Student: This site on a DUF192 domain-containing protein from Luteibacter sp. 329MFSha is mostly loops, with aromatic rings and prolines scattered among charged side chains. How does a 76-residue minibinder cover the greasy patches while accommodating the charges?

Target: MLTRVLSVAFFLAPLAATAATPPSVTLHGARFSTEFAVSDAQRERGLMFRTELKPDQSMLFIFPDSQPRAFWMKNTLIPLDILYFDGARKLVAMQLNAQPCKADPCAIYPSDGRDAAYVLEVAAGAAGRLGLKLGETLAIEGAAPSAR

Starting binder: MKEREMLEFKTKEEVEEYLRKLKKEALAAGDLDLAEAISKALKQFISSPPNANKPYYMFYYEKDGKWILVKGKRKR

This is the structural model for those sequences.
Amino acid sequence: MLTRVLSVAFFLAPLAATAATPPSVTLHGARFSTEFAVSDAQRERGLMFRTELKPDQSMLFIFPDSQPRAFWMKNTLIPLDILYFDGARKLVAMQLNAQPCKADPCAIYPSDGRDAAYVLEVAAGAAGRLGLKLGETLAIEGAAPSAR
Amino acid sequence: MKEREMLEFKTKEEVEEYLRKLKKEALAAGDLDLAEAISKALKQFISSPPNANKPYYMFYYEKDGKWILVKGKRKR
């Protein structure tokens, strides 16, 4: 007498764990890890007192509005390229090789009268290395928080 | 004041005189937010991100032998 064994197969539905995409930006085919500056306090501090920014690292400043802007290098210890993007994430102005400043008066680095809603800071020389031209699109990957 | 202006000046001193006059007018009108924005511009004291809740932005710089003042109001 063959006894039929009923095997109850437990189907564990695969838990689709979607790993959060690390914050990054892509510009001219180059990928940069990024930190977001989205609050007044985060944007005001920026990269102040940082002793290093690696060639593949960046800070993305996100503003609630699109207007002409100017940045400065006060308390910034490393030279930067300052890249201005409009509300459509198009590159509209660049200020290259902005130098550290420890004491007033610090030079300002304007968007040249162009409206900007995003500002990307990268290590100085990145724009030249990539051959960046005005009109290039910034791609933002990961959870980009709203500006506040 | 207009929502947005760009003005050109021949010298830094002309920009600064224009701003001092504008500050005097702002104070007389009781517009303390405008007077603050002008005072910061005169000191060349611009935080990397301007405070998004302030109603005015203002800064000036040299380009191509000219002095350019940018000023305006934010919509709030």
């Amino acid at each position: 007498m063959l006894t039929r064994v009923l095997s109850v197969a437990f189907f564990l539905a695969p838990l689709a764990a979607t790993a959060a995409t690390p914050p990054s930006v892509t510009l001219h085919g180059a990928r940069f890890s990024t930190e977001f500056a989205v609050s007044d306090a985060q944007r005001e501090r920026g990269l102040m007192f940082r002793t290093e920014l690696k060639p593949d690292q960046s800070m993305l400043f996100i503003f609630p509005d699109s207007q002409p802007r100017a940045f400065w290098m006060k308390n910034t210890l490393i030279p930067l390229d300052i890249l201005y993007f409009d509300g459509a994430r198009k590159l509209v102005a660049m200020q290259l090789n902005a130098q550290p400043c420890k004491a007033d008066p610090c030079a300002i680095y304007p968007s040249d009268g162009r409206d900007a809603a995003y500002v990307l800071e990268v290590a100085a020389g990145a724009a030249g290395r990539l051959g960046l031209k005005l009109g290039e699109t910034l791609a933002i990957e990961g959870a980009a928080p709203s500006a506040r | 004041m207009k929502e947005r202006e760009m003005l050109e000046f021949k010298t830094k001193e002309e920009v600064e005189e224009y701003l001092r006059k504008l500050k005097k007018e702002a104070l007389a009108a009781g517009d303390l937010d405008l007077a603050e924005a002008i005072s910061k511009a005169l000191k060349q004291f611009i935080s990397s991100p301007p405070n998004a809740n302030k109603p005015y932005y203002m800064f000036y710089y040299e380009k191509d032998g000219k002095w350019i003042l940018v000023k305006g109001k934010r919509k709030r």

Tutor: We can follow that through mutations, comparing each trial with the reference, the best design so far. All structures and binding effects come from computational models, not measurements. Mutated residues are the binder's, and the partners they touch are the target's.

Student: First comes S48I/F59I. Helical Ser48 touches Phe71 and hydrogen-bonds to Trp72's backbone, while Phe59, on the second strand, lies against Pro68, Arg69, Ala70 and Ile108. What's the effect?

Tutor: Negative, by prediction, and no reliable pose emerges. Isoleucine offers neither serine's hydroxyl nor phenylalanine's flat face, and either loss could matter.

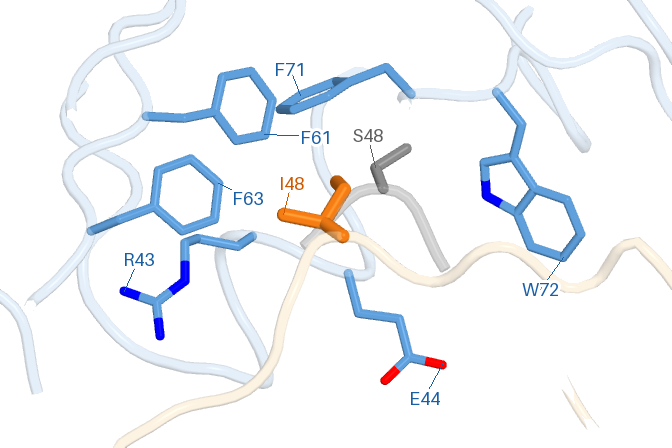
S48I near target Phe71 and Trp72, with the old side chain gray, the new one orange and target residues blue. Here and below, any dashes link polar atoms that lie close in one sampled model; some don't hold up in repeat predictions, and the text doesn't count them.

Student: In N53H/V70E, loop residue Asn53 grazes Asp40, and Val70, on the third strand, contacts Pro68. What's expected?

Tutor: Binding is likely impaired relative to the reference, with the pose uncertain. A carboxylate may be poorly suited to Pro68's nonpolar ring.

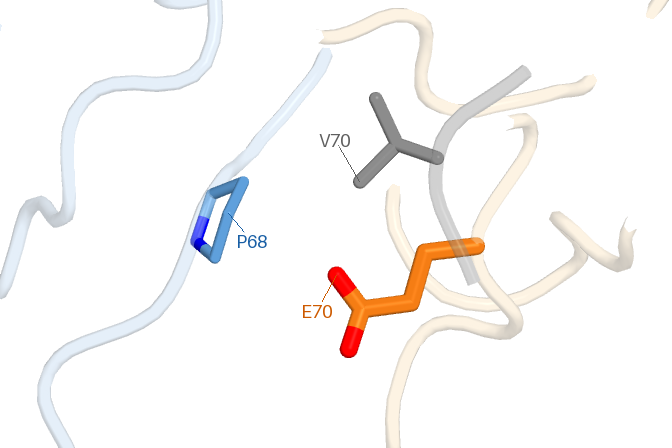
V70E beside target Pro68.

Student: F45Y/F59D changes Phe45, a loop residue resting on Trp72, and Phe59 over the Pro68 patch. How does binding change?

Tutor: It erodes in the prediction, leaving no trustworthy pose. Burying aspartate against Pro68 and Ile108 would plausibly be costly.

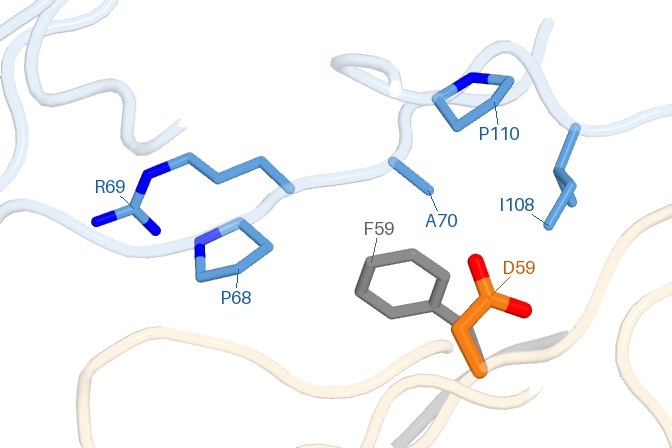
F59D overlaid on the reference pose, near target Pro68, Ala70 and Ile108.

Student: R4M/F45L replaces Phe45 on Trp72 and first-strand Arg4, which touches Pro68 and forms a salt bridge with Asp115. Is binding preserved?

Tutor: No, it's predicted to drop, and the placement is unresolved. Methionine cannot form that salt bridge, though leucine may contribute too.

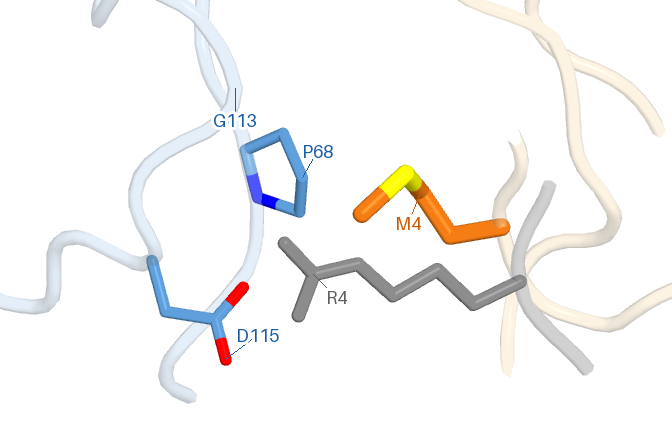
R4M near target Pro68 and Asp115.

Student: In I46L/Y61W, helical Ile46 touches Ile108, and second-strand Tyr61 covers Ile108 and Pro110. Is binding gained or reduced?

Tutor: Reduced, the models suggest, without a dependable pose. Both replacements are hydrophobic, so shape may be the difficulty.

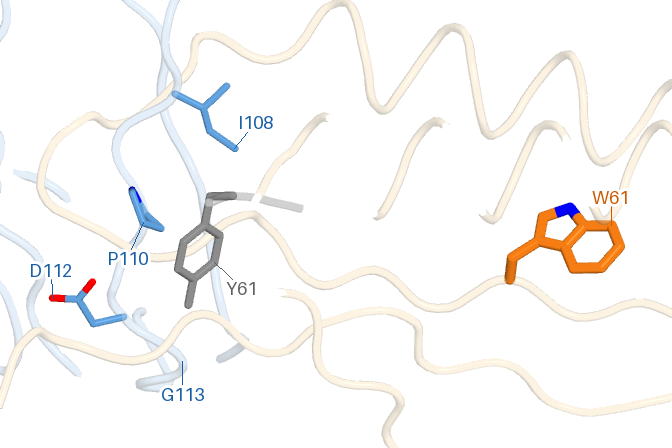
Y61W overlaid on the reference pose, near target Ile108 and Pro110.

Student: N53Y/V70L enlarges Asn53 at the edge of Asp40 and Val70 against Pro68. What happens to affinity?

Tutor: Predicted affinity falls. The extra bulk may be awkward, but there is no credible pose to show why.

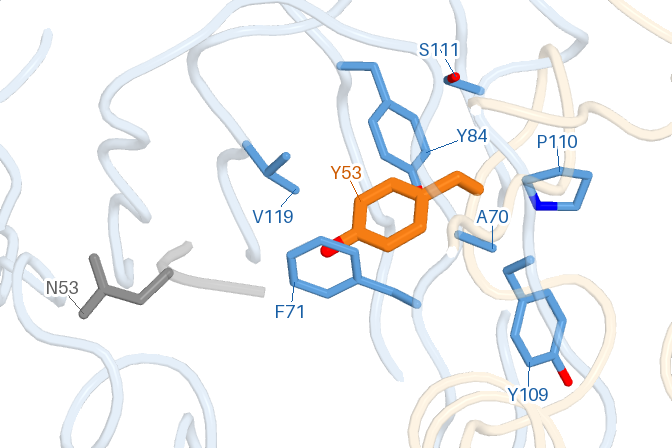
N53Y overlaid on the reference pose, with target Phe71, Tyr109 and Pro110.

Student: P49K/F59Y alters helical Pro49, which touches Arg43, Glu44 and Phe63, and Phe59 on its patch. The effect?

Tutor: Negative, as modelled, with no settled pose. Lysine might be repelled by Arg43, or tyrosine's hydroxyl might lack a partner.

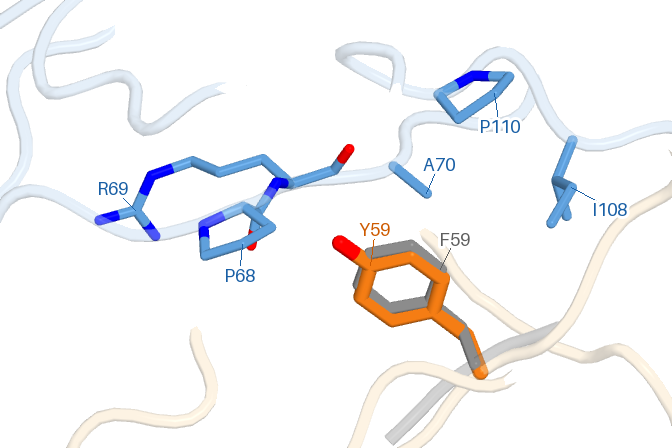
F59Y near target Pro68, Arg69 and Ile108.

Student: S47N/F59Y pairs the same Phe59 mutation with one at helical Ser47, which contacts Glu44. What's the expected outcome?

Tutor: Likely impaired, with the pose again in doubt. Tyrosine is common to both trials and therefore suspect, but it is never tested alone.

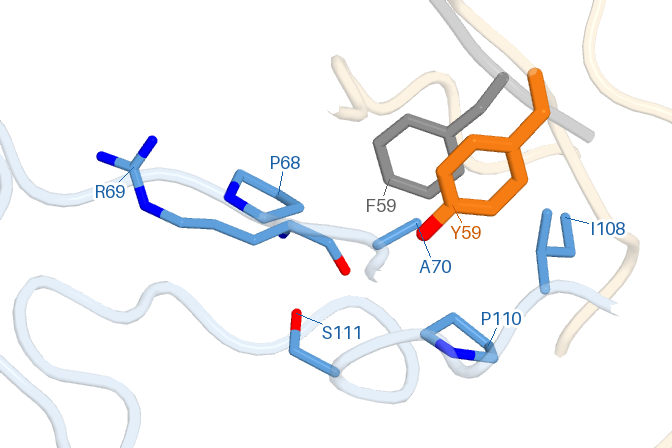
F59Y near target Ala70, Ile108 and Pro110.

Student: S48F/F59I revisits Ser48, by Phe71 and Trp72, and Phe59, by Pro68. How does that change binding?

Tutor: It weakens predicted binding and yields no convincing pose. As in the first trial, the hydroxyl and the ring at 59 go together, so their effects are inseparable.

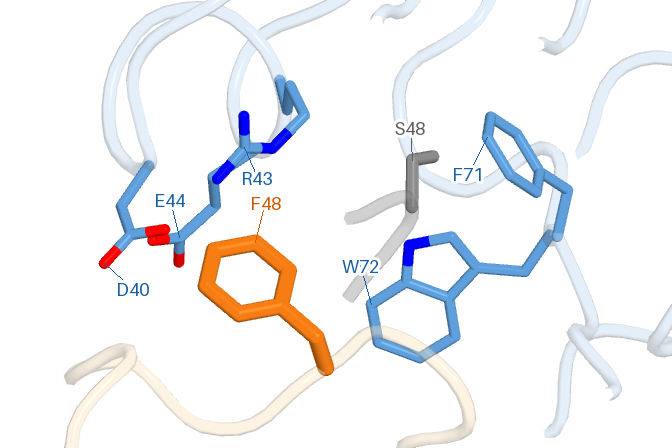
S48F overlaid on the reference pose, near target Phe71 and Trp72.

Student: F45R/P50F replaces Phe45 on Trp72 and helical Pro50, which only brushes Phe63, Gln67 and Arg69. Is binding preserved?

Tutor: Preserved and improved, by prediction, so this becomes the reference. Arg45 forms a salt bridge with Asp104. Phe50 nestles against Arg43, Glu44, Phe71 and Trp72, and its backbone hydrogen-bonds to Arg43. Binder Ile46 also reaches Trp72, while binder Ser48 leaves Phe71 and Pro49 leaves Phe63. The new charge pair and aromatic packing probably outweigh those losses, though neither mutation can take sole credit.

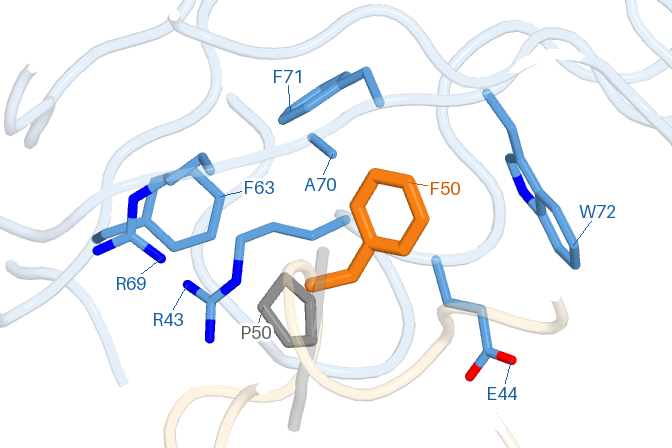
P50F among target Arg43, Glu44, Phe71 and Trp72.

Student: With those carried forward, P49L/V70A changes Pro49, whose backbone now hydrogen-bonds to Arg69, and Val70, still on Pro68. Gained or reduced?

Tutor: Gained, by a large predicted margin, making this the reference. Yet Leu49 only skims Phe63, Arg69 and Ala70, and the binder's new alanine hardly reaches Pro68. Binder Gln44 picks up Ile108. These contacts don't explain so large a gain; perhaps removing proline lets the helix settle better.

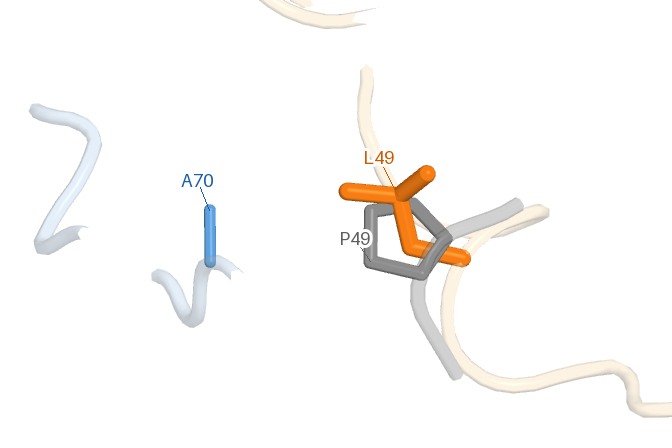
P49L beside target Ala70.

Student: Y57H/F59D changes two second-strand rings: Tyr57 on Gln67 and Pro68, and Phe59 on Pro68, Arg69 and Ala70. What happens to affinity?

Tutor: Computed affinity falls sharply, and no reliable pose remains. Smaller, more polar side chains probably cover the Pro68 patch poorly.

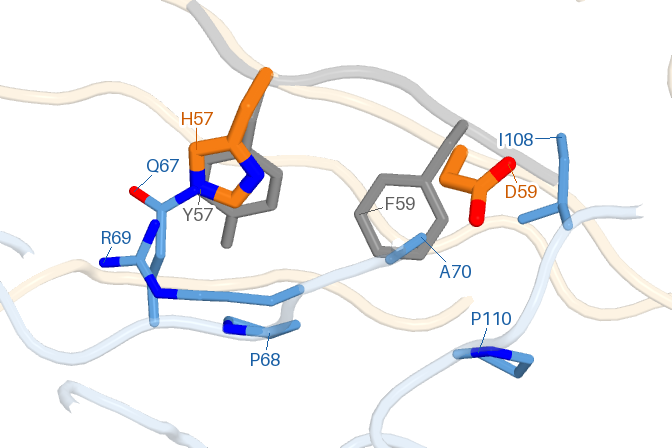
Y57H/F59D overlaid on the reference pose, near target Gln67, Pro68 and Ala70.

Student: In F50L/K63H, Phe50 now touches Arg43, Glu44, Phe63, Phe71 and Trp72, and second-strand Lys63 forms a salt bridge with Asp112. What's the effect?

Tutor: Strongly negative, in the models. Leu50 keeps the backbone hydrogen bond but loses Phe63 and Trp72, and His63 finds no lasting partner. Binder Leu49 gains Ala70, but binder Arg45 approaches the like-charged target Lys74. Leucine seems too small for this aromatic cluster, and histidine, shorter and mostly neutral, is a poor substitute for lysine.

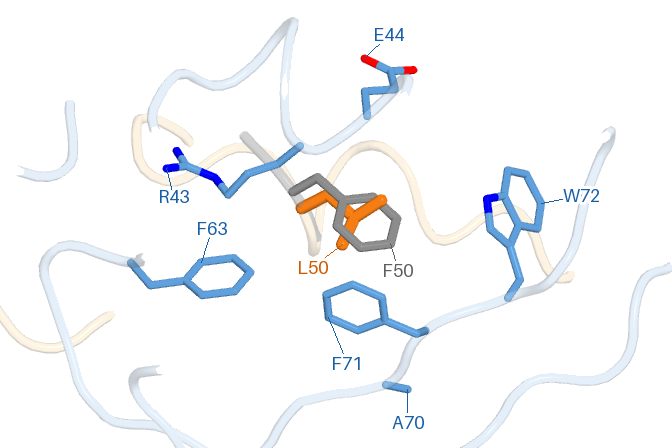
F50L among target Phe63, Phe71 and Trp72.

Student: In I46L/A52G, Ile46 now contacts Ala70, Phe71, Trp72 and Ile108. Loop residue Ala52 touches Pro64 and hydrogen-bonds to Asp40 through its backbone. What's expected?

Tutor: Binding is likely impaired relative to the reference. Leu46 keeps the same partners, while Gly52 keeps the hydrogen bond but loses Pro64. The missing methyl and a floppier loop may be responsible, although leucine could also fit less snugly.

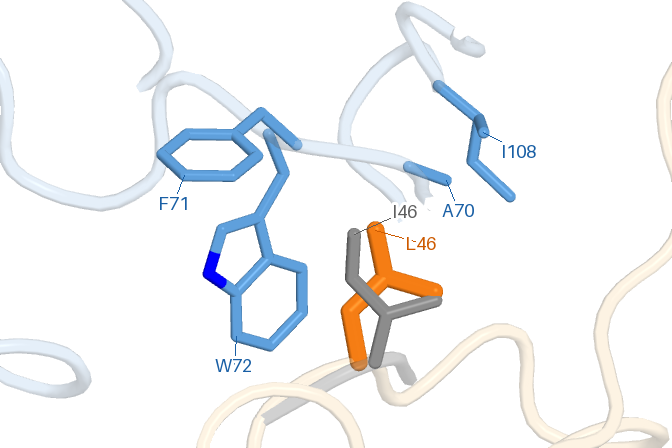
I46L against target Ala70, Phe71, Trp72 and Ile108.

Student: R4H/Y57H replaces Arg4, on Pro68 and Asp115, and Tyr57, on Gln67 and Pro68. How does binding change?

Tutor: It erodes greatly, according to the prediction. His4 retains Pro68 but not the salt bridge, and His57 retains only Gln67. Other contacts shift too: binder Met6 moves from Gly113 to Pro68, Gln44 leaves Ile108, and Arg45 leaves Trp72. Histidine appears to supply neither arginine's reach and charge nor tyrosine's coverage.

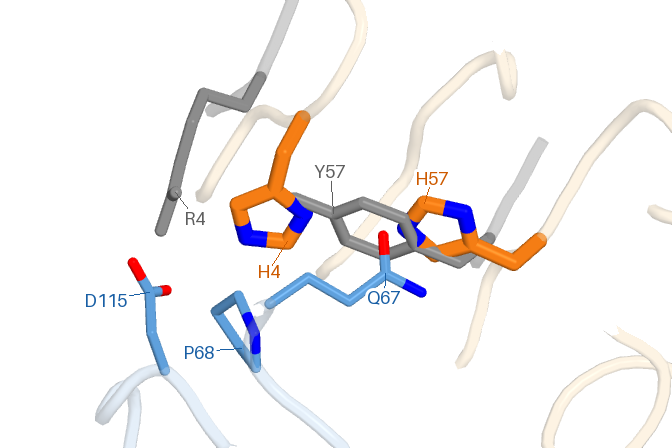
R4H/Y57H near target Gln67, Pro68 and Asp115.

Student: I46F/F59W enlarges Ile46, amid Ala70, Phe71, Trp72 and Ile108, and Phe59, along Pro68 to Ala70. Is binding preserved?

Tutor: No, it's predicted to be much reduced. Trp59 adds Ile108 and binder Leu49 gains Ala70 and Phe71, but Phe46 keeps only Ile108. Binder Gln44 and Arg45 lose Ile108 and Trp72, respectively. The larger rings may push this region out of its close fit.

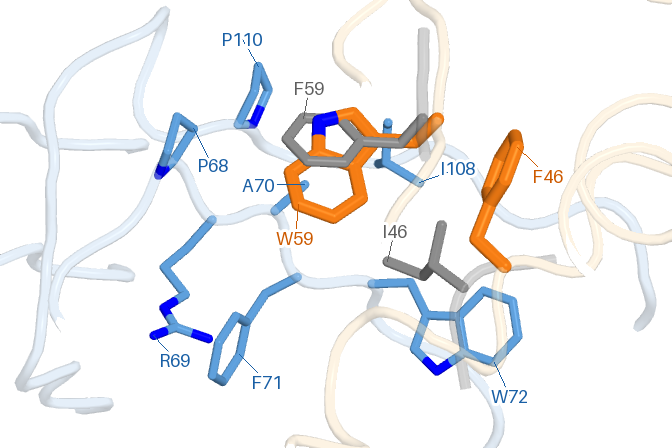
I46F/F59W near target Pro68, Phe71, Trp72 and Ile108.

Student: Which design is best overall?

Tutor: The one carrying F45R/P49L/P50F/V70A. Its predicted binding is far better than the starting design's, and its interface is modelled with confidence.

Final binder: MKEREMLEFKTKEEVEEYLRKLKKEALAAGDLDLAEAISKALKQRISSLFNANKPYYMFYYEKDGKWILAKGKRKR

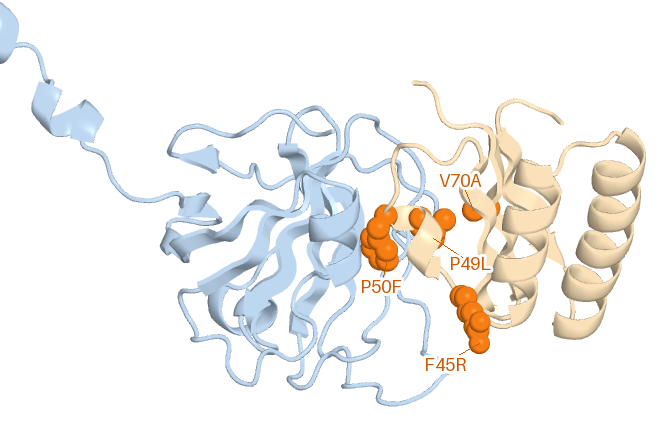
The final complex, with the target pale blue, the binder pale orange and side chains that differ from the start as orange spheres.

Student: So what does this target want from a binder?

Tutor: The predictions favor a fitted hydrophobic center, with binder Phe50 against target Phe63, Phe71 and Trp72, and binder Ile46 between Trp72 and Ile108. Along the binder's strand, they favor aromatic rings: Tyr57 and Phe59 over target Pro68, and Tyr61 on Pro110.

Around that center, the binder's Arg4, Arg45, Lys63 and Arg74 offer long, positive side chains to target Asp115, Asp104, Asp112 and Asp65, respectively. Binder Ala52 covers Pro64 and bonds to Asp40. Leucine at binder position 49 and alanine at 70 are favored as a pair, despite little direct contact.

The models argue against putting acids by Pro68, trading the salt bridges for histidine or methionine, shrinking Phe50, or enlarging positions 46 and 59 together. Because every trial changes two residues, these preferences are inferences at any single position.